# Reshaping an antibody interface on a Halobacterium DUF4258 protein

The starting design was an antibody Fv that sat on its target, a DUF4258 domain-containing protein from Halobacterium, through its VH loops.

Target: MSLSIPRDPSHYQLTIHAKQRRRERDIPLDAIAATIEEGEVRRTHKSGSRLFVGDVAGRDEPLGVVADVTDGDIQTVCWRTS

Starting design: VH: QVQLVESGGGVVQPGRSLRLSCAASGFIIIDNNMHWIRQSPGKGLEWVAIIRDVGGKTYYADSVKGRFTISRDNSKNTLYLQMNSLRAEDTAVYYCAKNLDLVSNNRYTPDVWGQGTTVTVSS VL: DIQMTQSPSTLSTSVGDRVTITCRASQSIDDGLAWYQQKPGKAPKLLIYKASNLQSGVPSRFSGSGSGTEFTLTISSLQPDDFATYYCQQGYSGVTFGQGTKLEIK

Modelled complex:
Amino acid sequence: MSLSIPRDPSHYQLTIHAKQRRRERDIPLDAIAATIEEGEVRRTHKSGSRLFVGDVAGRDEPLGVVADVTDGDIQTVCWRTS
Amino acid sequence: QVQLVESGGGVVQPGRSLRLSCAASGFIIIDNNMHWIRQSPGKGLEWVAIIRDVGGKTYYADSVKGRFTISRDNSKNTLYLQMNSLRAEDTAVYYCAKNLDLVSNNRYTPDVWGQGTTVTVSS
Amino acid sequence: DIQMTQSPSTLSTSVGDRVTITCRASQSIDDGLAWYQQKPGKAPKLLIYKASNLQSGVPSRFSGSGSGTEFTLTISSLQPDDFATYYCQQGYSGVTFGQGTKLEIK
């Protein structure tokens, strides 16, 4: 049975940790939403979690969004280095 | 200290419009799921609207859908409720509220409320 | 929509009593229930979230239990400050409040 990956940003919410990281790293909410909608989906070491990776206009680094796709909790966000 | 302060309430005739404001301090409005909730003597506590943190999607109670609009302004750290085509049954104290951070997507829990602002709609 | 029914509507009681207030949902809401206290002229104050978790700063005499459709708020030894109206609220599918339970001094 495969895990369904919601791509609608309204499925997701920021955790306290993700809010802190977003502000520390100057990550726009629009970029997080777009990365969930259009980004490449990759597995993580935790089976209910996924990494969304997307390009962001005006940035060299792609954005990574790590979320539990079942409960919608965004666990962290970061600019990804090569 | 997390605080919410509503303003913009008043007495208006049916069919008129009002805009409520909710100024936030101690946290960032756009990082949070935010609610409007109202309370009247006849109907008690009634949820009105939510704006979602990620994606900014909005949802409304059926009783206000098409007439009310929830919005936010990051530069002012302020939540708004635009209320059009007001009716007598919209008479209530209106609260804004921040959703609890530790609750997953389908367990909405307003945890910090403002003091409320009173809207009276009468002819 | 999910309806929330509280009982009793009013409860007359004395300081030191154990108080139980019940909330019933019209369909399962899992653990998606919160309890609030409201005093006249004030906004509701969150007491319990996710059925049984005590909000920070709330006295330990308050507790919550239940899941599915039946939930209780218990005050183990009523204090004078506890005379207020109490509301349950489901957040599982939308947001719906109970009609309230007024706790009055006997």

All structures and effects here are computed predictions, untested by experiment. Numbering is sequential along each chain. Binder residues are marked VH or VL, and unmarked residues belong to the target.

CDR-H1 lay against a helical, largely basic patch. VH I28 rested on R23 and VH I30 on L29, while VH D31 leaned on K19 and formed a salt bridge with R22. K19 also made a hydrogen bond to VH N32 and a salt bridge to VH D101 of CDR-H3. In CDR-H2, VH R52 bonded to the backbone of S10 and Y12, VH D53 bonded to that of L14, and VH V54 nestled against L14 and A33.

## 1. VH N33W/V54I/D101F/S104P

The predicted effect of VH N33W/V54I/D101F/S104P on affinity was strongly detrimental. With all three VH loops altered, the mutant could not be placed reliably. Phenylalanine cannot keep the salt bridge from VH D101 to K19, which is one plausible cause among four swaps.

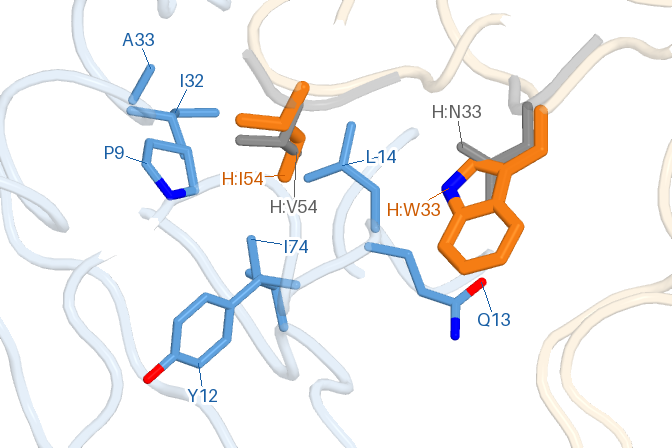
VH V54I and VH N33W near Q13, L14 and A33, with old side chains gray, new ones orange and target residues blue. Only one of the repeated predictions is pictured each time, with dashes for its possible hydrogen bonds; the description keeps to bonds found in a majority of the models.

## 2. VH N33D/V54L/Y59N/V103L

Carrying VH N33D/V54L/Y59N/V103L, the Fv was probably a weaker binder than the starting design, still the current lead. The pose moved, and VH L54 gave up L14 to lie against P9, Y12, I32 and A33. VH positions 33 and 59 lost their faint contacts with Q13 and S10, while VH L103 only brushed the surface around I16.

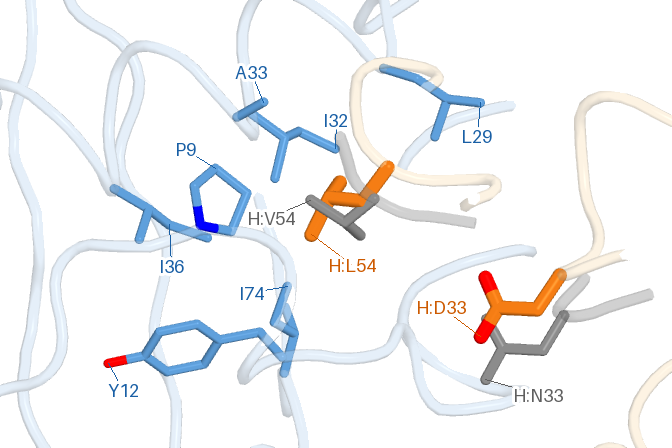
VH V54L and VH N33D, with P9, Y12, I32 and A33.

## 3. VH I30E/S104R

VH I30E/S104R was expected to weaken binding severely. Charges replaced the isoleucine on L29 and a CDR-H3 serine that had grazed Q13, D71 and D73. No dependable pose emerged, so contacts could not explain the loss.

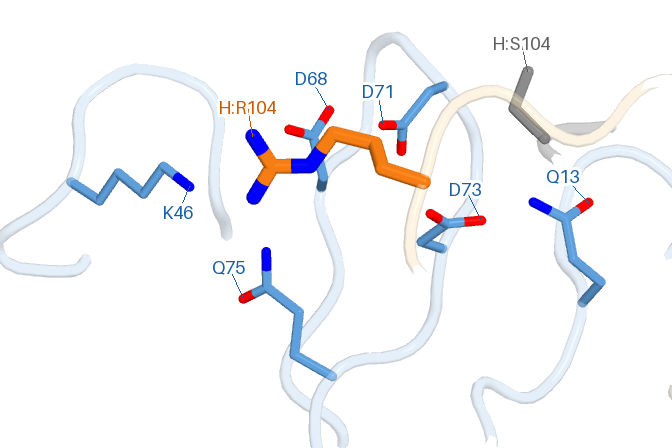
VH S104R laid onto the earlier pose, near Q13, D71 and D73.

## 4. VH I30E/N33F/L102T and VL Y92S

The computed effect of VH I30E/N33F/L102T with VL Y92S on affinity was beneficial. In a shifted pose, VH E30 kept the L29 contact and added a salt bridge to R22, a natural partner for a carboxylate. VH F33 lay against Q13, which the asparagine had hardly reached, and VH D53 settled onto L14. VH T102 skimmed I16 as the leucine had, and VL position 92, in CDR-L3, still had no lasting contact.

The CDR-H1 swaps seemed the likeliest contributors, though none was isolated. All four were carried forward as the current lead.

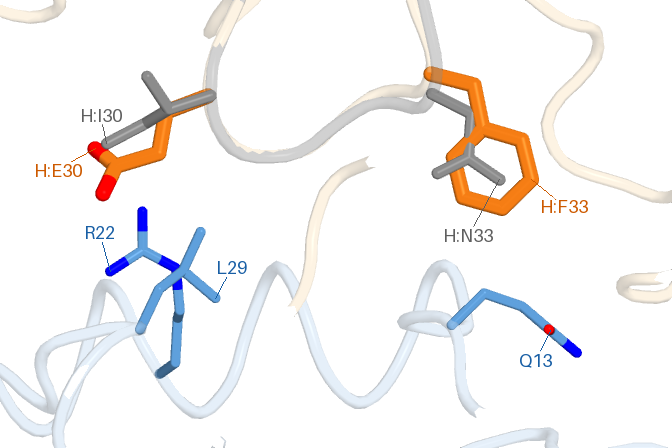
VH I30E and VH N33F, with Q13, R22 and L29.

## 5. VH V54I/N105Y

With VH V54I/N105Y, the mutant was predicted to bind more weakly than the current lead. Yet VH I54 kept L14 and A33 while adding P9 and I74, and VH Y105 in CDR-H3 turned fleeting contacts into packing against Q13 and a backbone hydrogen bond to D73. The contacts did not account for the result.

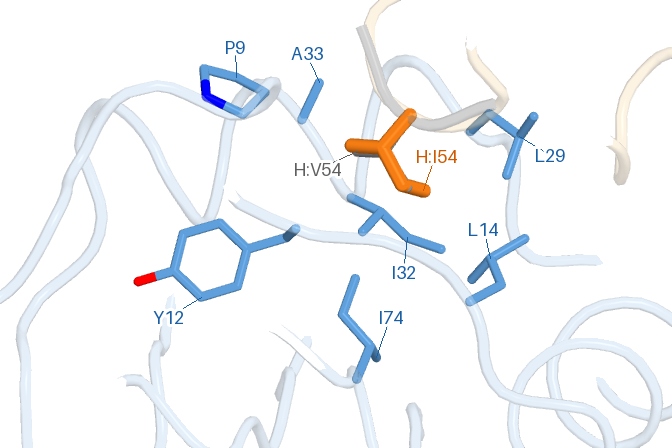
VH V54I among P9, L14, A33 and I74.

## 6. VH R52I/G55R

VH R52I/G55R was expected to weaken binding greatly, and its pose was uncertain. Isoleucine cannot make the hydrogen bonds that VH R52 gave to the backbone of S10 and Y12. Further along CDR-H2, arginine may have been too bulky where VH G55 had approached P9 and A33.

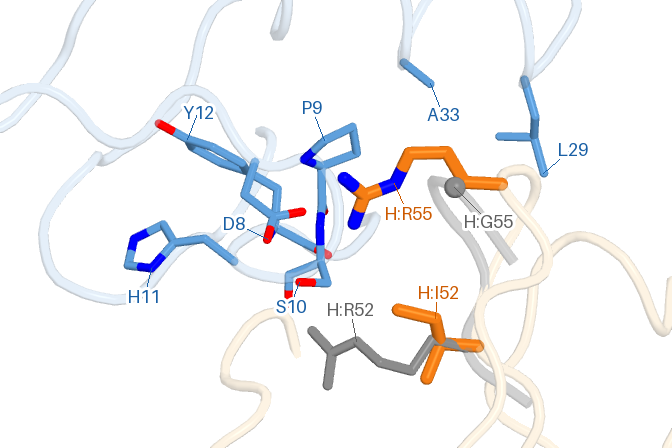
VH R52I and VH G55R laid onto the earlier pose, near P9, S10, Y12 and A33.

## 7. VH G55A/D101H

For modelled affinity, VH G55A/D101H was highly detrimental. VH A55 met P9, and VH H101 lay against T15, I16 and K19, but a hydrogen bond replaced the salt bridge to K19. Elsewhere, VH D31 gained a bridge to R23 and left L14. Losing the negative charge beside K19 may have been costly, as may losing glycine's backbone freedom.

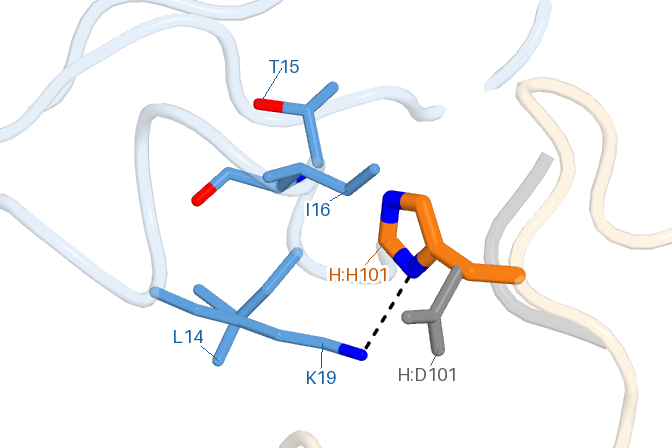
VH D101H beside T15, I16 and K19.

## 8. VH R52M/S104R

Carrying VH R52M/S104R, the Fv was predicted to be a stronger binder than the current lead. VH M52 traded hydrogen bonds to the target backbone for packing against S10, so those bonds appeared dispensable. VH R104 only grazed D71 and D73, although its charge suited that acidic pair. VH V54 gained I32, and VH D53 let go of Q13.

Both swaps joined the current lead. VH S104R had also been in mutant 3, a reminder that a poor combination need not condemn each member.

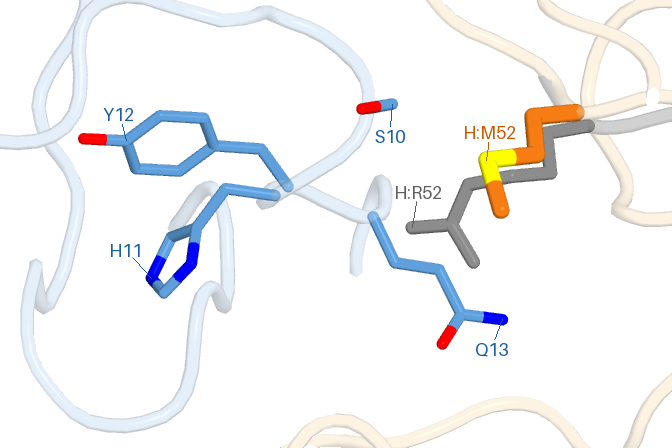
VH R52M beside S10, H11, Y12 and Q13.

## 9. VH D53H/R104K

VH D53H/R104K was expected to weaken binding. VH H53 preserved the bond to the L14 backbone and added Q13, and VH K104 closed on D71. The only evident loss was between VH D31 and L14, which left the result poorly explained.

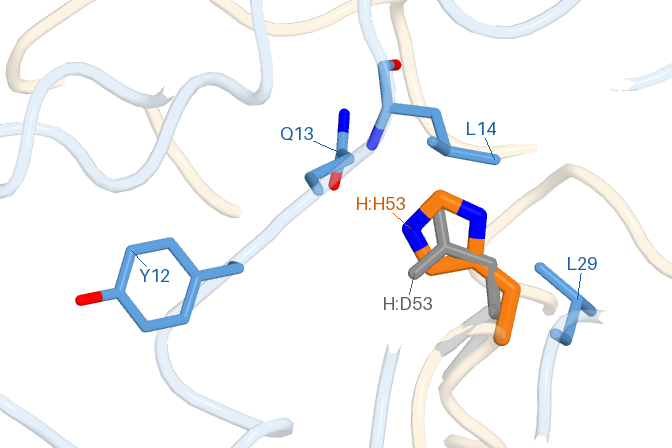
VH D53H beside Q13 and L14.

## 10. VH E30S/V54L

The predicted effect of VH E30S/V54L on affinity was sharply detrimental. Short and uncharged, VH S30 lost the R22 salt bridge and most of its contact with L29. VH L54 reached Y12 and I74 but abandoned A33, and VH D31 slipped off L14. Both the missing charge and leucine's different shape could have contributed.

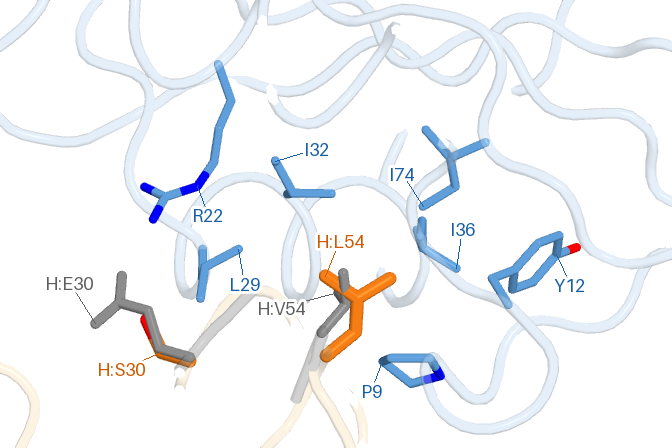
VH V54L and VH E30S, with Y12, R22, L29, I32 and I74.

## 11. VH D31E/N105S

With VH D31E/N105S, the mutant was predicted to bind about as well as the current lead, and was not kept. VH D31 already bridged R22 and R23; the longer glutamate retained both bridges and also lay along the two arginines. VH S105 lost the asparagine's contact with D71 and its backbone hydrogen bond to D73. A gain and a loss may have cancelled.

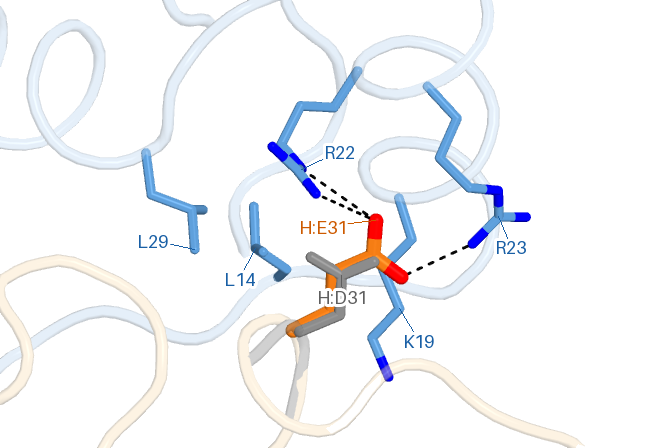
VH D31E among L14, K19, R22 and R23.

## 12. VH E30I/M52R/L100I/R104G

VH E30I/M52R/L100I/R104G was expected to weaken binding markedly. Restoring VH I30 removed a salt bridge to R22, while VH R52 regained its bond to the S10 backbone. In CDR-H3, VH I100 and VH G104 lost what little contact their predecessors had. The Fv shifted and VH V54 left I32, consistent with earlier gains being undone.

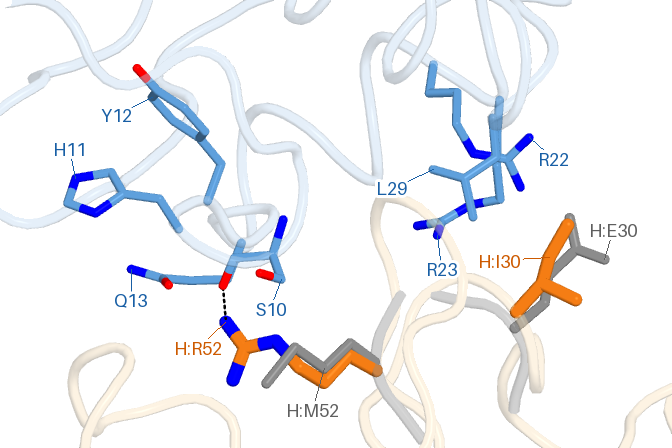
VH E30I and VH M52R, with S10, R22 and L29.

## 13. VH D53A/N99L

For computed affinity, VH D53A/N99L was strongly detrimental. VH A53 lost both the packing against L14 and the hydrogen bond to its backbone, and merely brushed L29. VH L99 in CDR-H3 remained marginal to Q13, and VH F33 picked up Y12. Losing the L14 anchor was the likeliest cause, since a methyl side chain cannot hydrogen-bond.

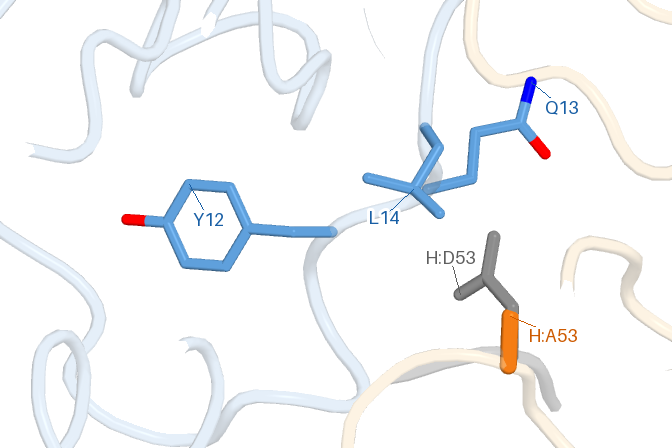
VH D53A near Y12, Q13 and L14.

## 14. VH D31E/T102Y

Carrying VH D31E/T102Y, the Fv was predicted to bind more strongly than the current lead. VH E31 left L14 but lay along R22 and R23, keeping both salt bridges. In CDR-H3, VH T102 had rested on Q13 alone, whereas the broad tyrosine ring spanned Q13, T15 and D73.

The neutral result of mutant 11 pointed toward the tyrosine, though VH N105S could have masked a benefit from glutamate there. Both swaps were carried forward.

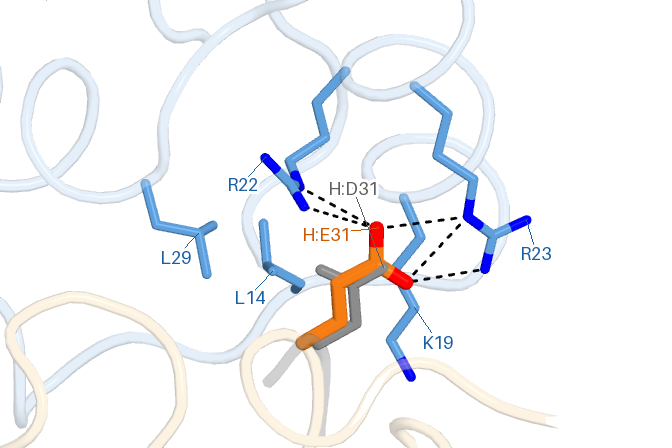
VH D31E beside K19, R22 and R23.

## 15. VH I28R/N99S

VH I28R/N99S was expected to weaken binding. VH R28 lost the isoleucine's hold on R23, perhaps through repulsion between like charges, and VH S99 lost a faint contact with Q13. New contacts from VH E31 to L14 and K19, and from VH Y102 to the D71 backbone, apparently did not compensate.

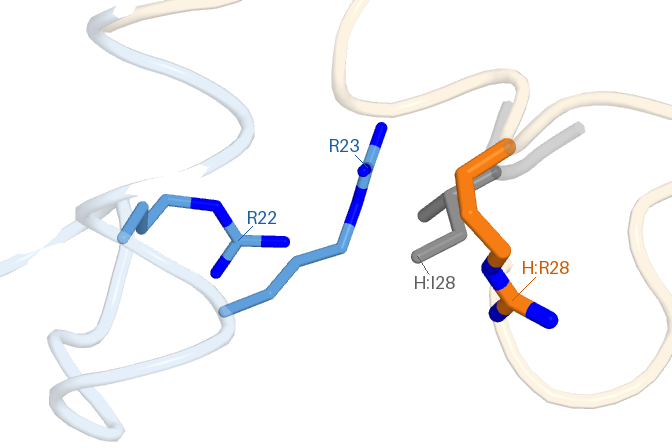
VH I28R near R22 and R23.

## What the target wants

The best design was mutant 14, carrying VH I30E/D31E/N33F/R52M/L102Y/S104R and VL Y92S. It had a confidently modelled interface and was predicted to bind far better than the start.

Final design: VH: QVQLVESGGGVVQPGRSLRLSCAASGFIIEENFMHWIRQSPGKGLEWVAIIMDVGGKTYYADSVKGRFTISRDNSKNTLYLQMNSLRAEDTAVYYCAKNLDYVRNNRYTPDVWGQGTTVTVSS VL: DIQMTQSPSTLSTSVGDRVTITCRASQSIDDGLAWYQQKPGKAPKLLIYKASNLQSGVPSRFSGSGSGTEFTLTISSLQPDDFATYYCQQGSSGVTFGQGTKLEIK

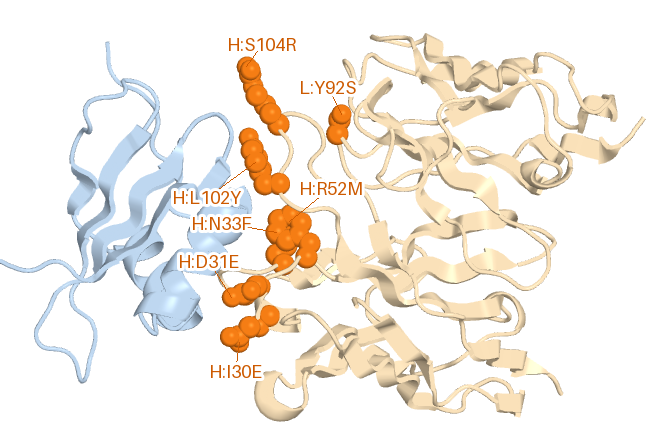
The final complex, with the target pale blue, the binder pale orange and side chains that differ from the start as orange spheres.

The predictions favored complementary charges: acids at VH 30, 31 and 101 facing K19, R22 and R23, and arginine at VH 104, which ended in a salt bridge with D71. They favored aromatic rings at VH 33 and 102 against Q13, methionine at VH 52 against S10, and aspartate at VH 53 bonded to the L14 backbone. Nonpolar contacts came from isoleucine at VH 28 along R23 and a compact valine at VH 54 among L14, I32, A33 and I74.

They argued against enlarging VH V54 or VH G55, replacing the acids at VH 30, 53 or 101, and putting arginine at VH 28. Because every mutant combined swaps, each preference remains an inference, and added contacts alone did not ensure better predicted binding.